User: The target is a bacterial four helix bundle protein: MRSATSIGANANEASAAQTKKDFIAKMAISSKEARETHYWLRLLQKSQLVPLDYNDYILQIEELIRIITAIVKTSQNNLKR

The starting design is an antibody Fv: VH: QVQLQESGPGLVKPSETLSLTCTVSGFTDIFDIDHWVRQAPGKGLEWLGVILSFGGTLYNTPFTSRLTISVDTSKNQFSLKLSSVTAADTAVYYCARSNFGYFDHWGQGTLVTVSS VL: EIVLTQSPDFQSVTPKEKVTITCRASQSVSSFLHWYQQKPDQSPKLLIKHATTLQSGIPSRFSGSGSGTDFTLTINSLEAEDAATYYCQQSGGLPYTFGQGTKLEIK

The two are predicted to dock like this:
Amino acid sequence: MRSATSIGANANEASAAQTKKDFIAKMAISSKEARETHYWLRLLQKSQLVPLDYNDYILQIEELIRIITAIVKTSQNNLKR
Amino acid sequence: QVQLQESGPGLVKPSETLSLTCTVSGFTDIFDIDHWVRQAPGKGLEWLGVILSFGGTLYNTPFTSRLTISVDTSKNQFSLKLSSVTAADTAVYYCARSNFGYFDHWGQGTLVTVSS
Amino acid sequence: EIVLTQSPDFQSVTPKEKVTITCRASQSVSSFLHWYQQKPDQSPKLLIKHATTLQSGIPSRFSGSGSGTDFTLTINSLEAEDAATYYCQQSGGLPYTFGQGTKLEIK
């Protein structure tokens, strides 16, 4: 399972990027990792392999995914201009 | 438990840059989602933009050319700069944190007046 | 951009009456619609989250209903301290947007 630090590291690397294309690529990777985290949190909640309540983590990651997606889409549209 | 507090100058001259800082205390998550919202006198709430704790930003469309939001994680702060201000930018500025899509934590707000 | 339109803009009401404020979204926001109360010189205060869930510490006379595009905030048995401006806010799409506000005064 990827950790939240992987999402943060990729997004931080994107902010240091030299071009808009590099920024979009780094943020798309962060978006993929956020979706993988969401998938694993839902599996852990259903399986209870580690018996915790994952609801708040799942809701937090869902908002994050929507925001990262919007950041990427906005950056892509700016490139097409 | 989380507390937000705005700070910065209350008076800014036209054409200059409005600059504010929000200091966050209490529990900080790596998924912190922080925002600037403003309210002109007698008017409604206007969402300005969002910053993620690792630096990604999204700005409301009217502000994309003038607005910069940044974060300093070493100080638990995020900031707003709005360039080329006019009287229309006079407002109470709030920092806020969203969780699950809603704003459950707000700073107390700071009035910034744009005047000669 | 998802536009939220509140109705009415202003209402003057008698204490202990039931008050209904509506919020219409220009496109579906599912259940991602939230309600705030703002008194003069104060920050907005969260009342209802995700259309129907009452925030902790908010009196039970407040309730929310709706999904999709049509949402309602209801105040049963209005009290004097409920005089305020009420806002809806959506998080179903970015940018997040607010309704224009409903100012509620007590007769």

How does it sit on the target?

Expert: It lies mainly along the target helix running from about Tyr57 to Thr74, with each chain numbered sequentially. The structures and binding outcomes here are all computed, and none comes from an experiment.

VH Phe31, Ile33, Val50 and Leu52 cover a hydrophobic strip formed by target Ile61, Leu64, Ile67 and Ile71. VH Phe100 and Leu58 lie at opposite ends of the site. VH Asp29 hydrogen-bonds to target Gln60, and VL Tyr96 to target Glu63.

User: What does VH G56K do?

Expert: Gly56, in CDR-H2, only grazes target Ile71. The mutant comes out behind the starting design in the prediction. It cannot be placed reliably on the target, so its contacts are unknown. The loop may need glycine's small size or backbone freedom.

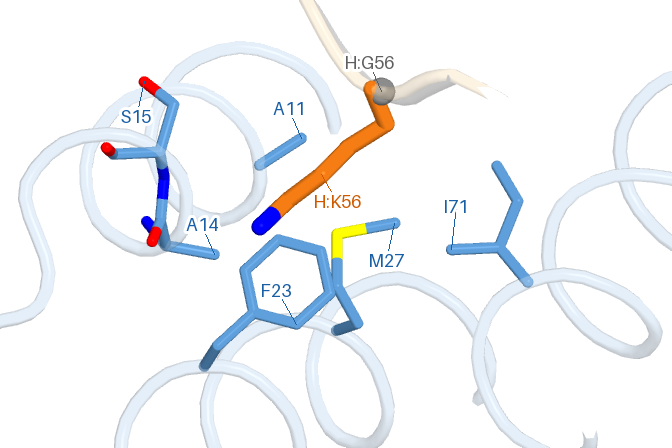
VH G56K laid onto the earlier pose, with the old residue gray, the new one orange and target residues, including Phe23, Met27 and Ile71, blue. Dashes in these pictures mark polar contacts in a single prediction; a bond that most other predictions lack is treated as absent in the text.

User: And VH G101N?

Expert: Gly101, in CDR-H3, lightly touches target Glu63. Computed binding goes down, so the starting design remains the incumbent. There is again no trustworthy pose, though a side chain here might crowd the loop's approach to the helix.

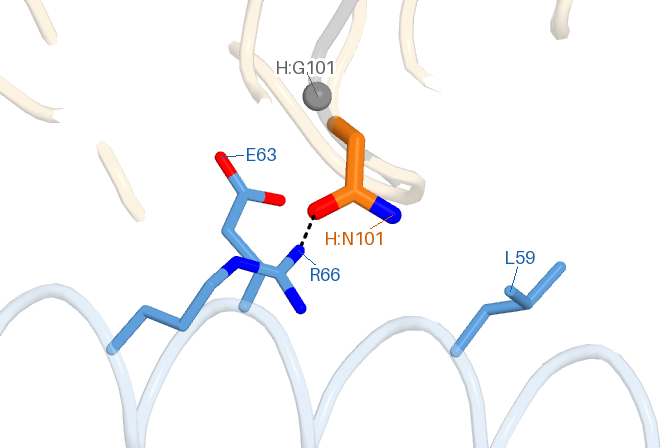
VH G101N with target Leu59, Glu63 and Arg66.

User: What about VH F54N?

Expert: Phe54, in CDR-H2, rests against target Ile7, Gly8, Ala11, Leu64 and Ile68. The mutant comes out ahead in the prediction and becomes the incumbent. Asn54 just brushes target Met27 and Ser30, while VH Ile30 gains contact with target Tyr57. Despite its extensive contacts, the ring may hold the binder in a less favorable position than a small polar residue allows.

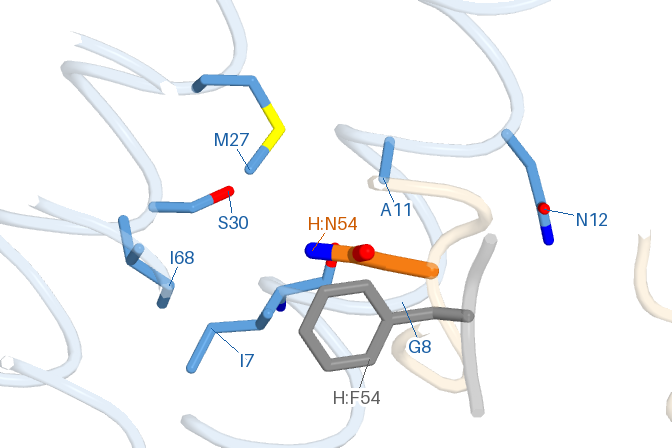
VH F54N with target Ile7, Ala11, Met27, Ser30 and Ile68.

User: With Asn54 in place, how does VH G56L fare?

Expert: Gly56 still has only its glancing contact with target Ile71. This mutant is expected to be a much weaker binder. Leu56 reaches target Ala11, Phe23 and Met27, and CDR-H3 gains hydrogen bonds to target Glu63, but VH Leu52 loses target Ile71. Since lysine also falls behind, a large side chain here probably disturbs how CDR-H2 sits, whatever its chemistry.

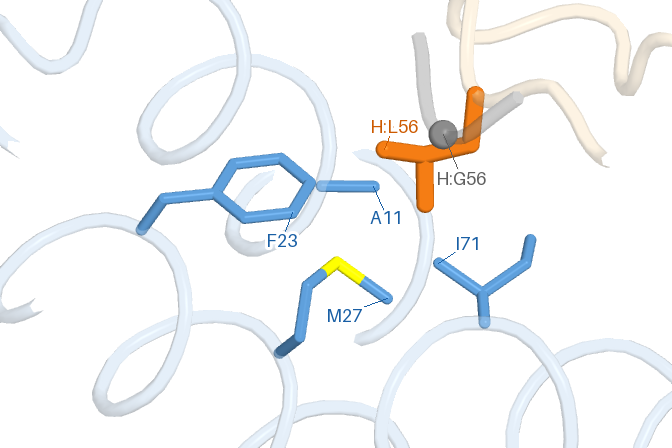
VH G56L with target Ala11, Phe23, Met27 and Ile71.

User: What happens with VH F100Y?

Expert: Phe100, in CDR-H3, lies against target Asp56, Leu59 and Gln60. Computed binding is about unchanged, and the incumbent stays. Tyrosine keeps those contacts and adds a hydrogen bond to Gln60, which may only repay the cost of taking its hydroxyl out of water.

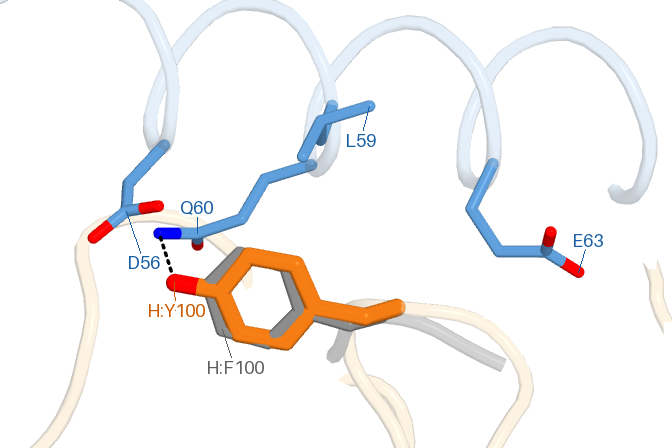
VH F100Y with target Asp56, Leu59, Gln60 and Glu63.

User: And VH N54I?

Expert: Asn54 skims target Met27 and Ser30. The mutant comes out behind in the prediction, so asparagine is kept. Ile54 settles against target Ala11, and VH Phe31 trades target Ile61 for Ile7. VH Ile30 loses target Tyr57, and VH Ile33 loses target Leu64. Like phenylalanine, isoleucine may draw the binder toward the target's N-terminal region at the expense of the main helix.

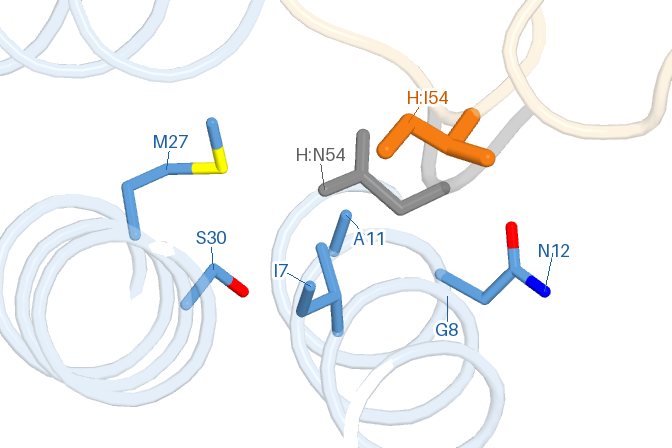
VH N54I with target Ile7, Ala11, Met27 and Ser30.

User: What does VH F100A do?

Expert: It removes the ring that meets target Asp56, Leu59 and Gln60. Computed binding goes up, and this mutant, which also carries Asn54, becomes the incumbent. Ala100 still touches Leu59 and Gln60, and its backbone hydrogen-bonds to target Glu63. VH Ser98 also bonds to Glu63, VH Ile33 packs against it, and VH Asn99 bonds to Gln60.

Losing the ring plausibly lets CDR-H3 settle onto these polar residues. That seems to outweigh the contacts lost between VH Leu58 and target Thr74, and between VL Leu94 and target Ala70.

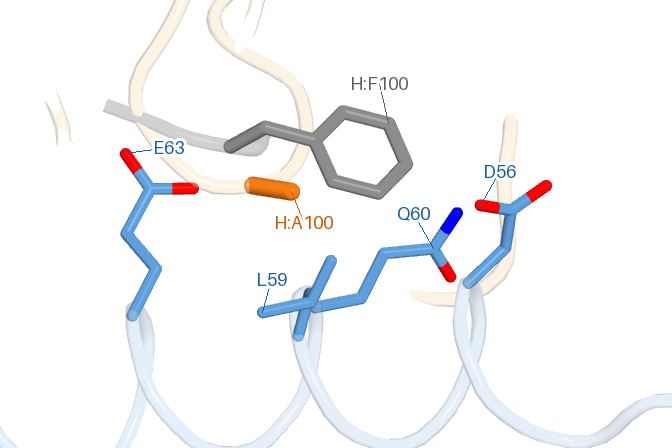
VH F100A with target Asp56, Leu59, Gln60 and Glu63.

User: How does VH L58T compare with that incumbent?

Expert: Leu58, in CDR-H2, sits on target Ala70 and Ile71. The two designs come out about level in the prediction, so leucine stays. Threonine keeps both contacts and hydrogen-bonds to target Thr74. VL Leu94 gains target Arg66 and Ala70, but VH Phe31 and Ile33 lose target Gln60 and Leu64 respectively, so the effects may cancel.

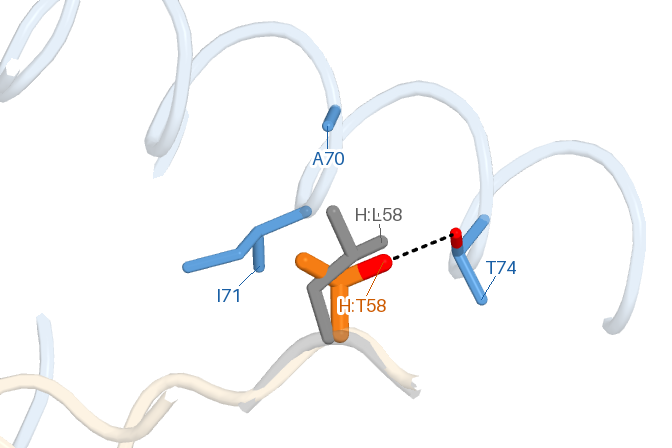
VH L58T with target Ala70, Ile71 and Thr74, the old binder laid onto the new pose.

User: What about VL G92S?

Expert: Gly92, in CDR-L3, is just within reach of target Arg66. Computed binding holds about steady, and the change is not kept. Serine touches Arg66 just as faintly, while VH Leu58 regains target Thr74. The position seems too peripheral for a small side chain to matter.

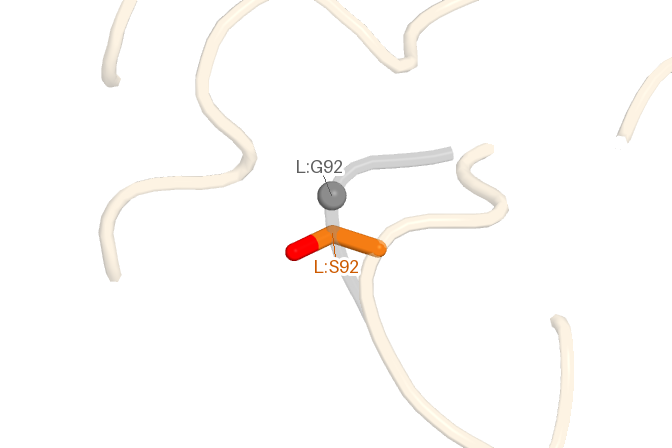
VL G92S, with no target residue near enough to be drawn.

User: And VH L58M?

Expert: This replaces the leucine over target Ala70 and Ile71. The mutant is expected to bind about as well as the incumbent, which stays. Methionine holds only Ala70, which VL Leu94 now also reaches. This end of the site appears not to need an exact fit.

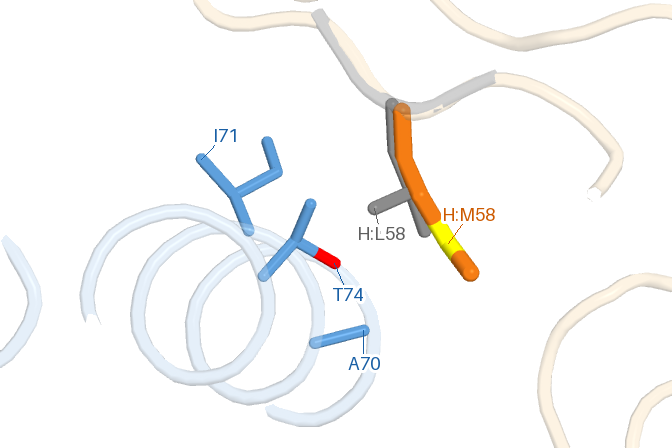
VH L58M with target Ala70, Ile71 and Thr74, the old binder overlaid on the new pose.

User: What happens with VH F31I?

Expert: Phe31, in CDR-H1, lies across target Gln60, Ile61 and Leu64. The prediction is roughly a tie, so phenylalanine remains. Ile31 keeps Leu64 and otherwise turns to target Ile7 and Gly8. VH Ile30 picks up target Ala4, and the backbones of VH Asn54 and target Asn12 form a hydrogen bond. These contacts probably compensate for those given up.

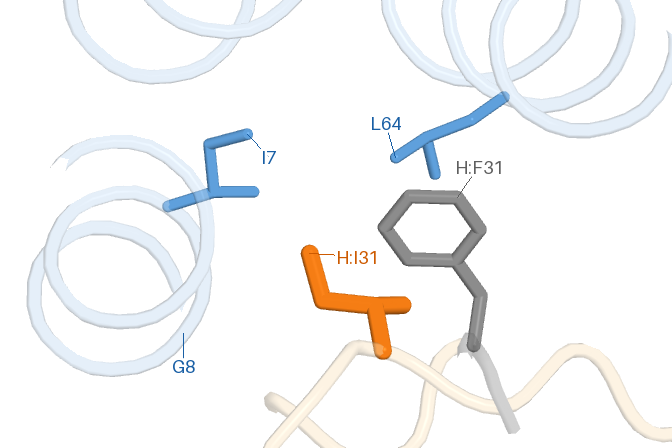
VH F31I with target Ile7, Gly8 and Leu64, the old binder laid onto the new pose.

User: How about VH L58W?

Expert: The starting point is again leucine against target Ala70 and Ile71. Computed binding hardly moves, and the incumbent stands. Tryptophan retains both contacts and hydrogen-bonds to target Thr74. VL Leu94 gains target Ala70, while VH Phe31 loses target Gln60. Tolerance of such different sizes suggests an open edge of the interface.

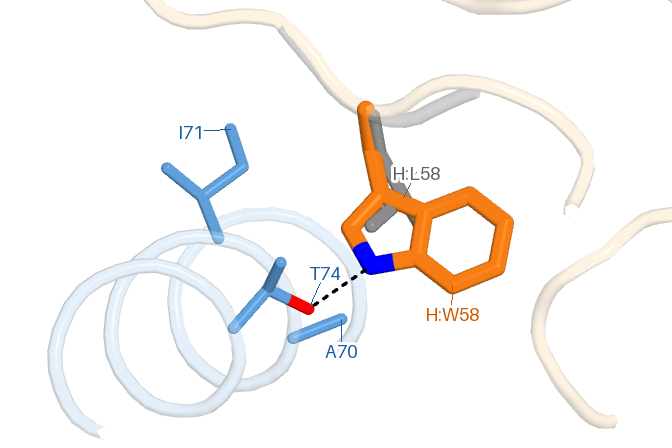
VH L58W with target Ala70, Ile71 and Thr74.

User: What does VL H50V do?

Expert: His50, in CDR-L2, leans on target Leu59. The mutant comes out about even in the prediction and is not carried forward. Valine scarcely reaches Leu59, and VH Phe31 loses target Gln60. The histidine contact probably contributes little, perhaps because VL Phe32 and VH Ala100 also cover Leu59.

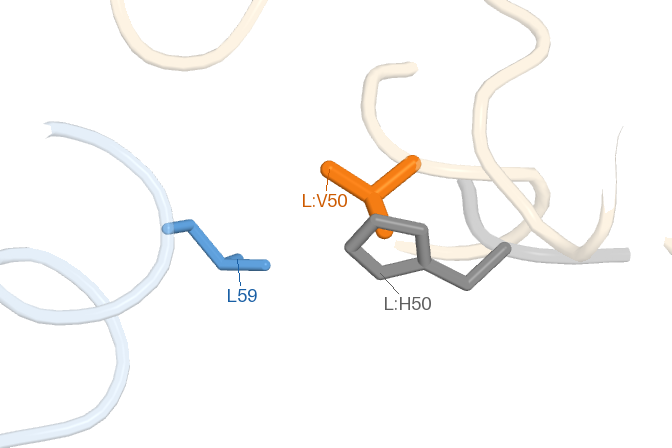
VL H50V with target Leu59.

User: And VH V50M?

Expert: Val50, in CDR-H2, presses against target Ile67 in the middle of the site. Computed binding goes down sharply, so valine stays. Methionine still meets Ile67, but VH Ile33 loses target Glu63 and Leu64, and VH Leu52 also loses Leu64. New packing of VH Ile30 on target Ala4 and VL Tyr96 on Glu63 does not make up for it. The longer side chain likely props its neighbors off the helix.

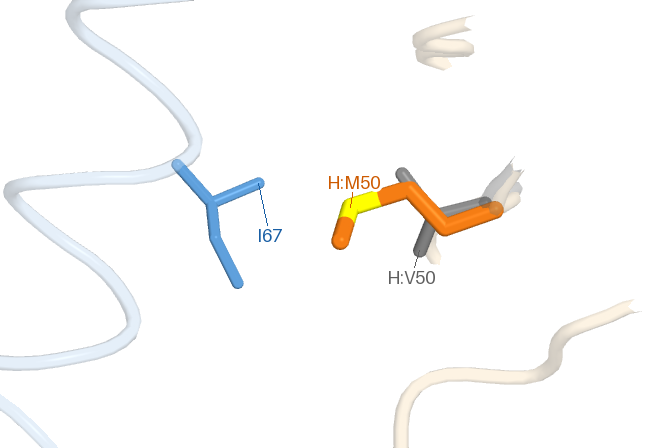
VH V50M with target Ile67, the old binder overlaid on the new pose.

User: What about VH A100K?

Expert: Ala100 touches target Leu59 and Gln60, and its backbone bonds to target Glu63. The mutant is expected to bind about equally well, so alanine is retained. Lysine keeps all of this and adds a salt bridge to target Asp56, while VL Leu94 gains target Arg66 and Ala70. Salt bridges open to water often yield little. Because the long, flexible lysine is tolerated, the drawback of phenylalanine and tyrosine is probably their rigid, bulky ring.

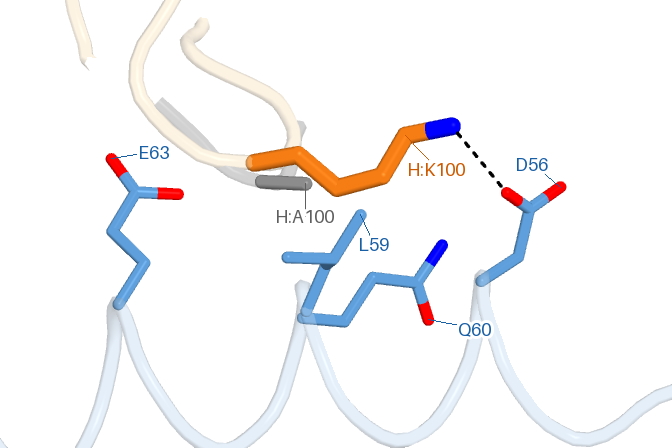
VH A100K with target Asp56, Leu59, Gln60 and Glu63.

User: Which design is best overall?

Expert: The one carrying VH F54N and F100A. It is expected to be a much stronger binder than the starting design, and its interface is predicted with moderate confidence.

Its sequence is: VH: QVQLQESGPGLVKPSETLSLTCTVSGFTDIFDIDHWVRQAPGKGLEWLGVILSNGGTLYNTPFTSRLTISVDTSKNQFSLKLSSVTAADTAVYYCARSNAGYFDHWGQGTLVTVSS VL: EIVLTQSPDFQSVTPKEKVTITCRASQSVSSFLHWYQQKPDQSPKLLIKHATTLQSGIPSRFSGSGSGTDFTLTINSLEAEDAATYYCQQSGGLPYTFGQGTKLEIK

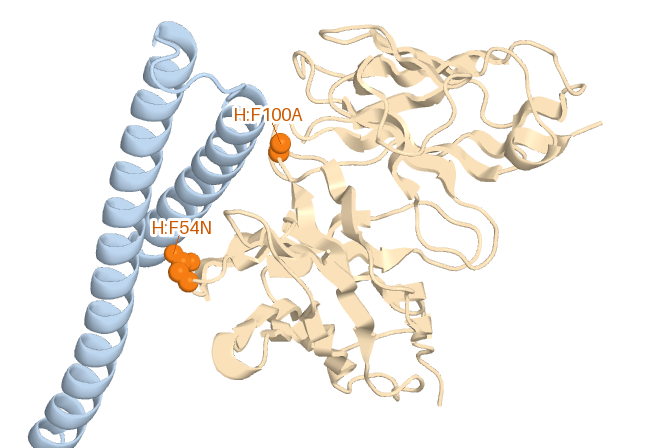
The whole final complex, with the target pale blue, the binder pale orange and the side chains of VH Asn54 and Ala100 as orange spheres.

User: What does this target want from a binder?

Expert: The predictions favor close hydrophobic packing on target Leu64, Ile67 and Ile71, supplied by VH Ile33, Val50 and Leu52, with a short side chain at position 50. Phenylalanine or isoleucine serves at VH 31.

Beside that strip, they favor hydrogen bonds to target Glu63 from VH Ser98, the backbone of VH 100 and 101, and VL Tyr96, and to target Gln60 from VH Asn99. Alanine or lysine suits VH 100, and the small, polar asparagine suits VH 54. VH 58, VL 50 and VL 92 accept the changes tried without a clear gain.

The predictions argue against replacing the glycines at VH 56 and 101, lengthening VH 50, placing a bulky hydrophobic residue at VH 54 or keeping an aromatic ring at VH 100. An extra hydrogen bond or salt bridge at the rim does little for computed binding, and the fit along the central helix appears to matter more.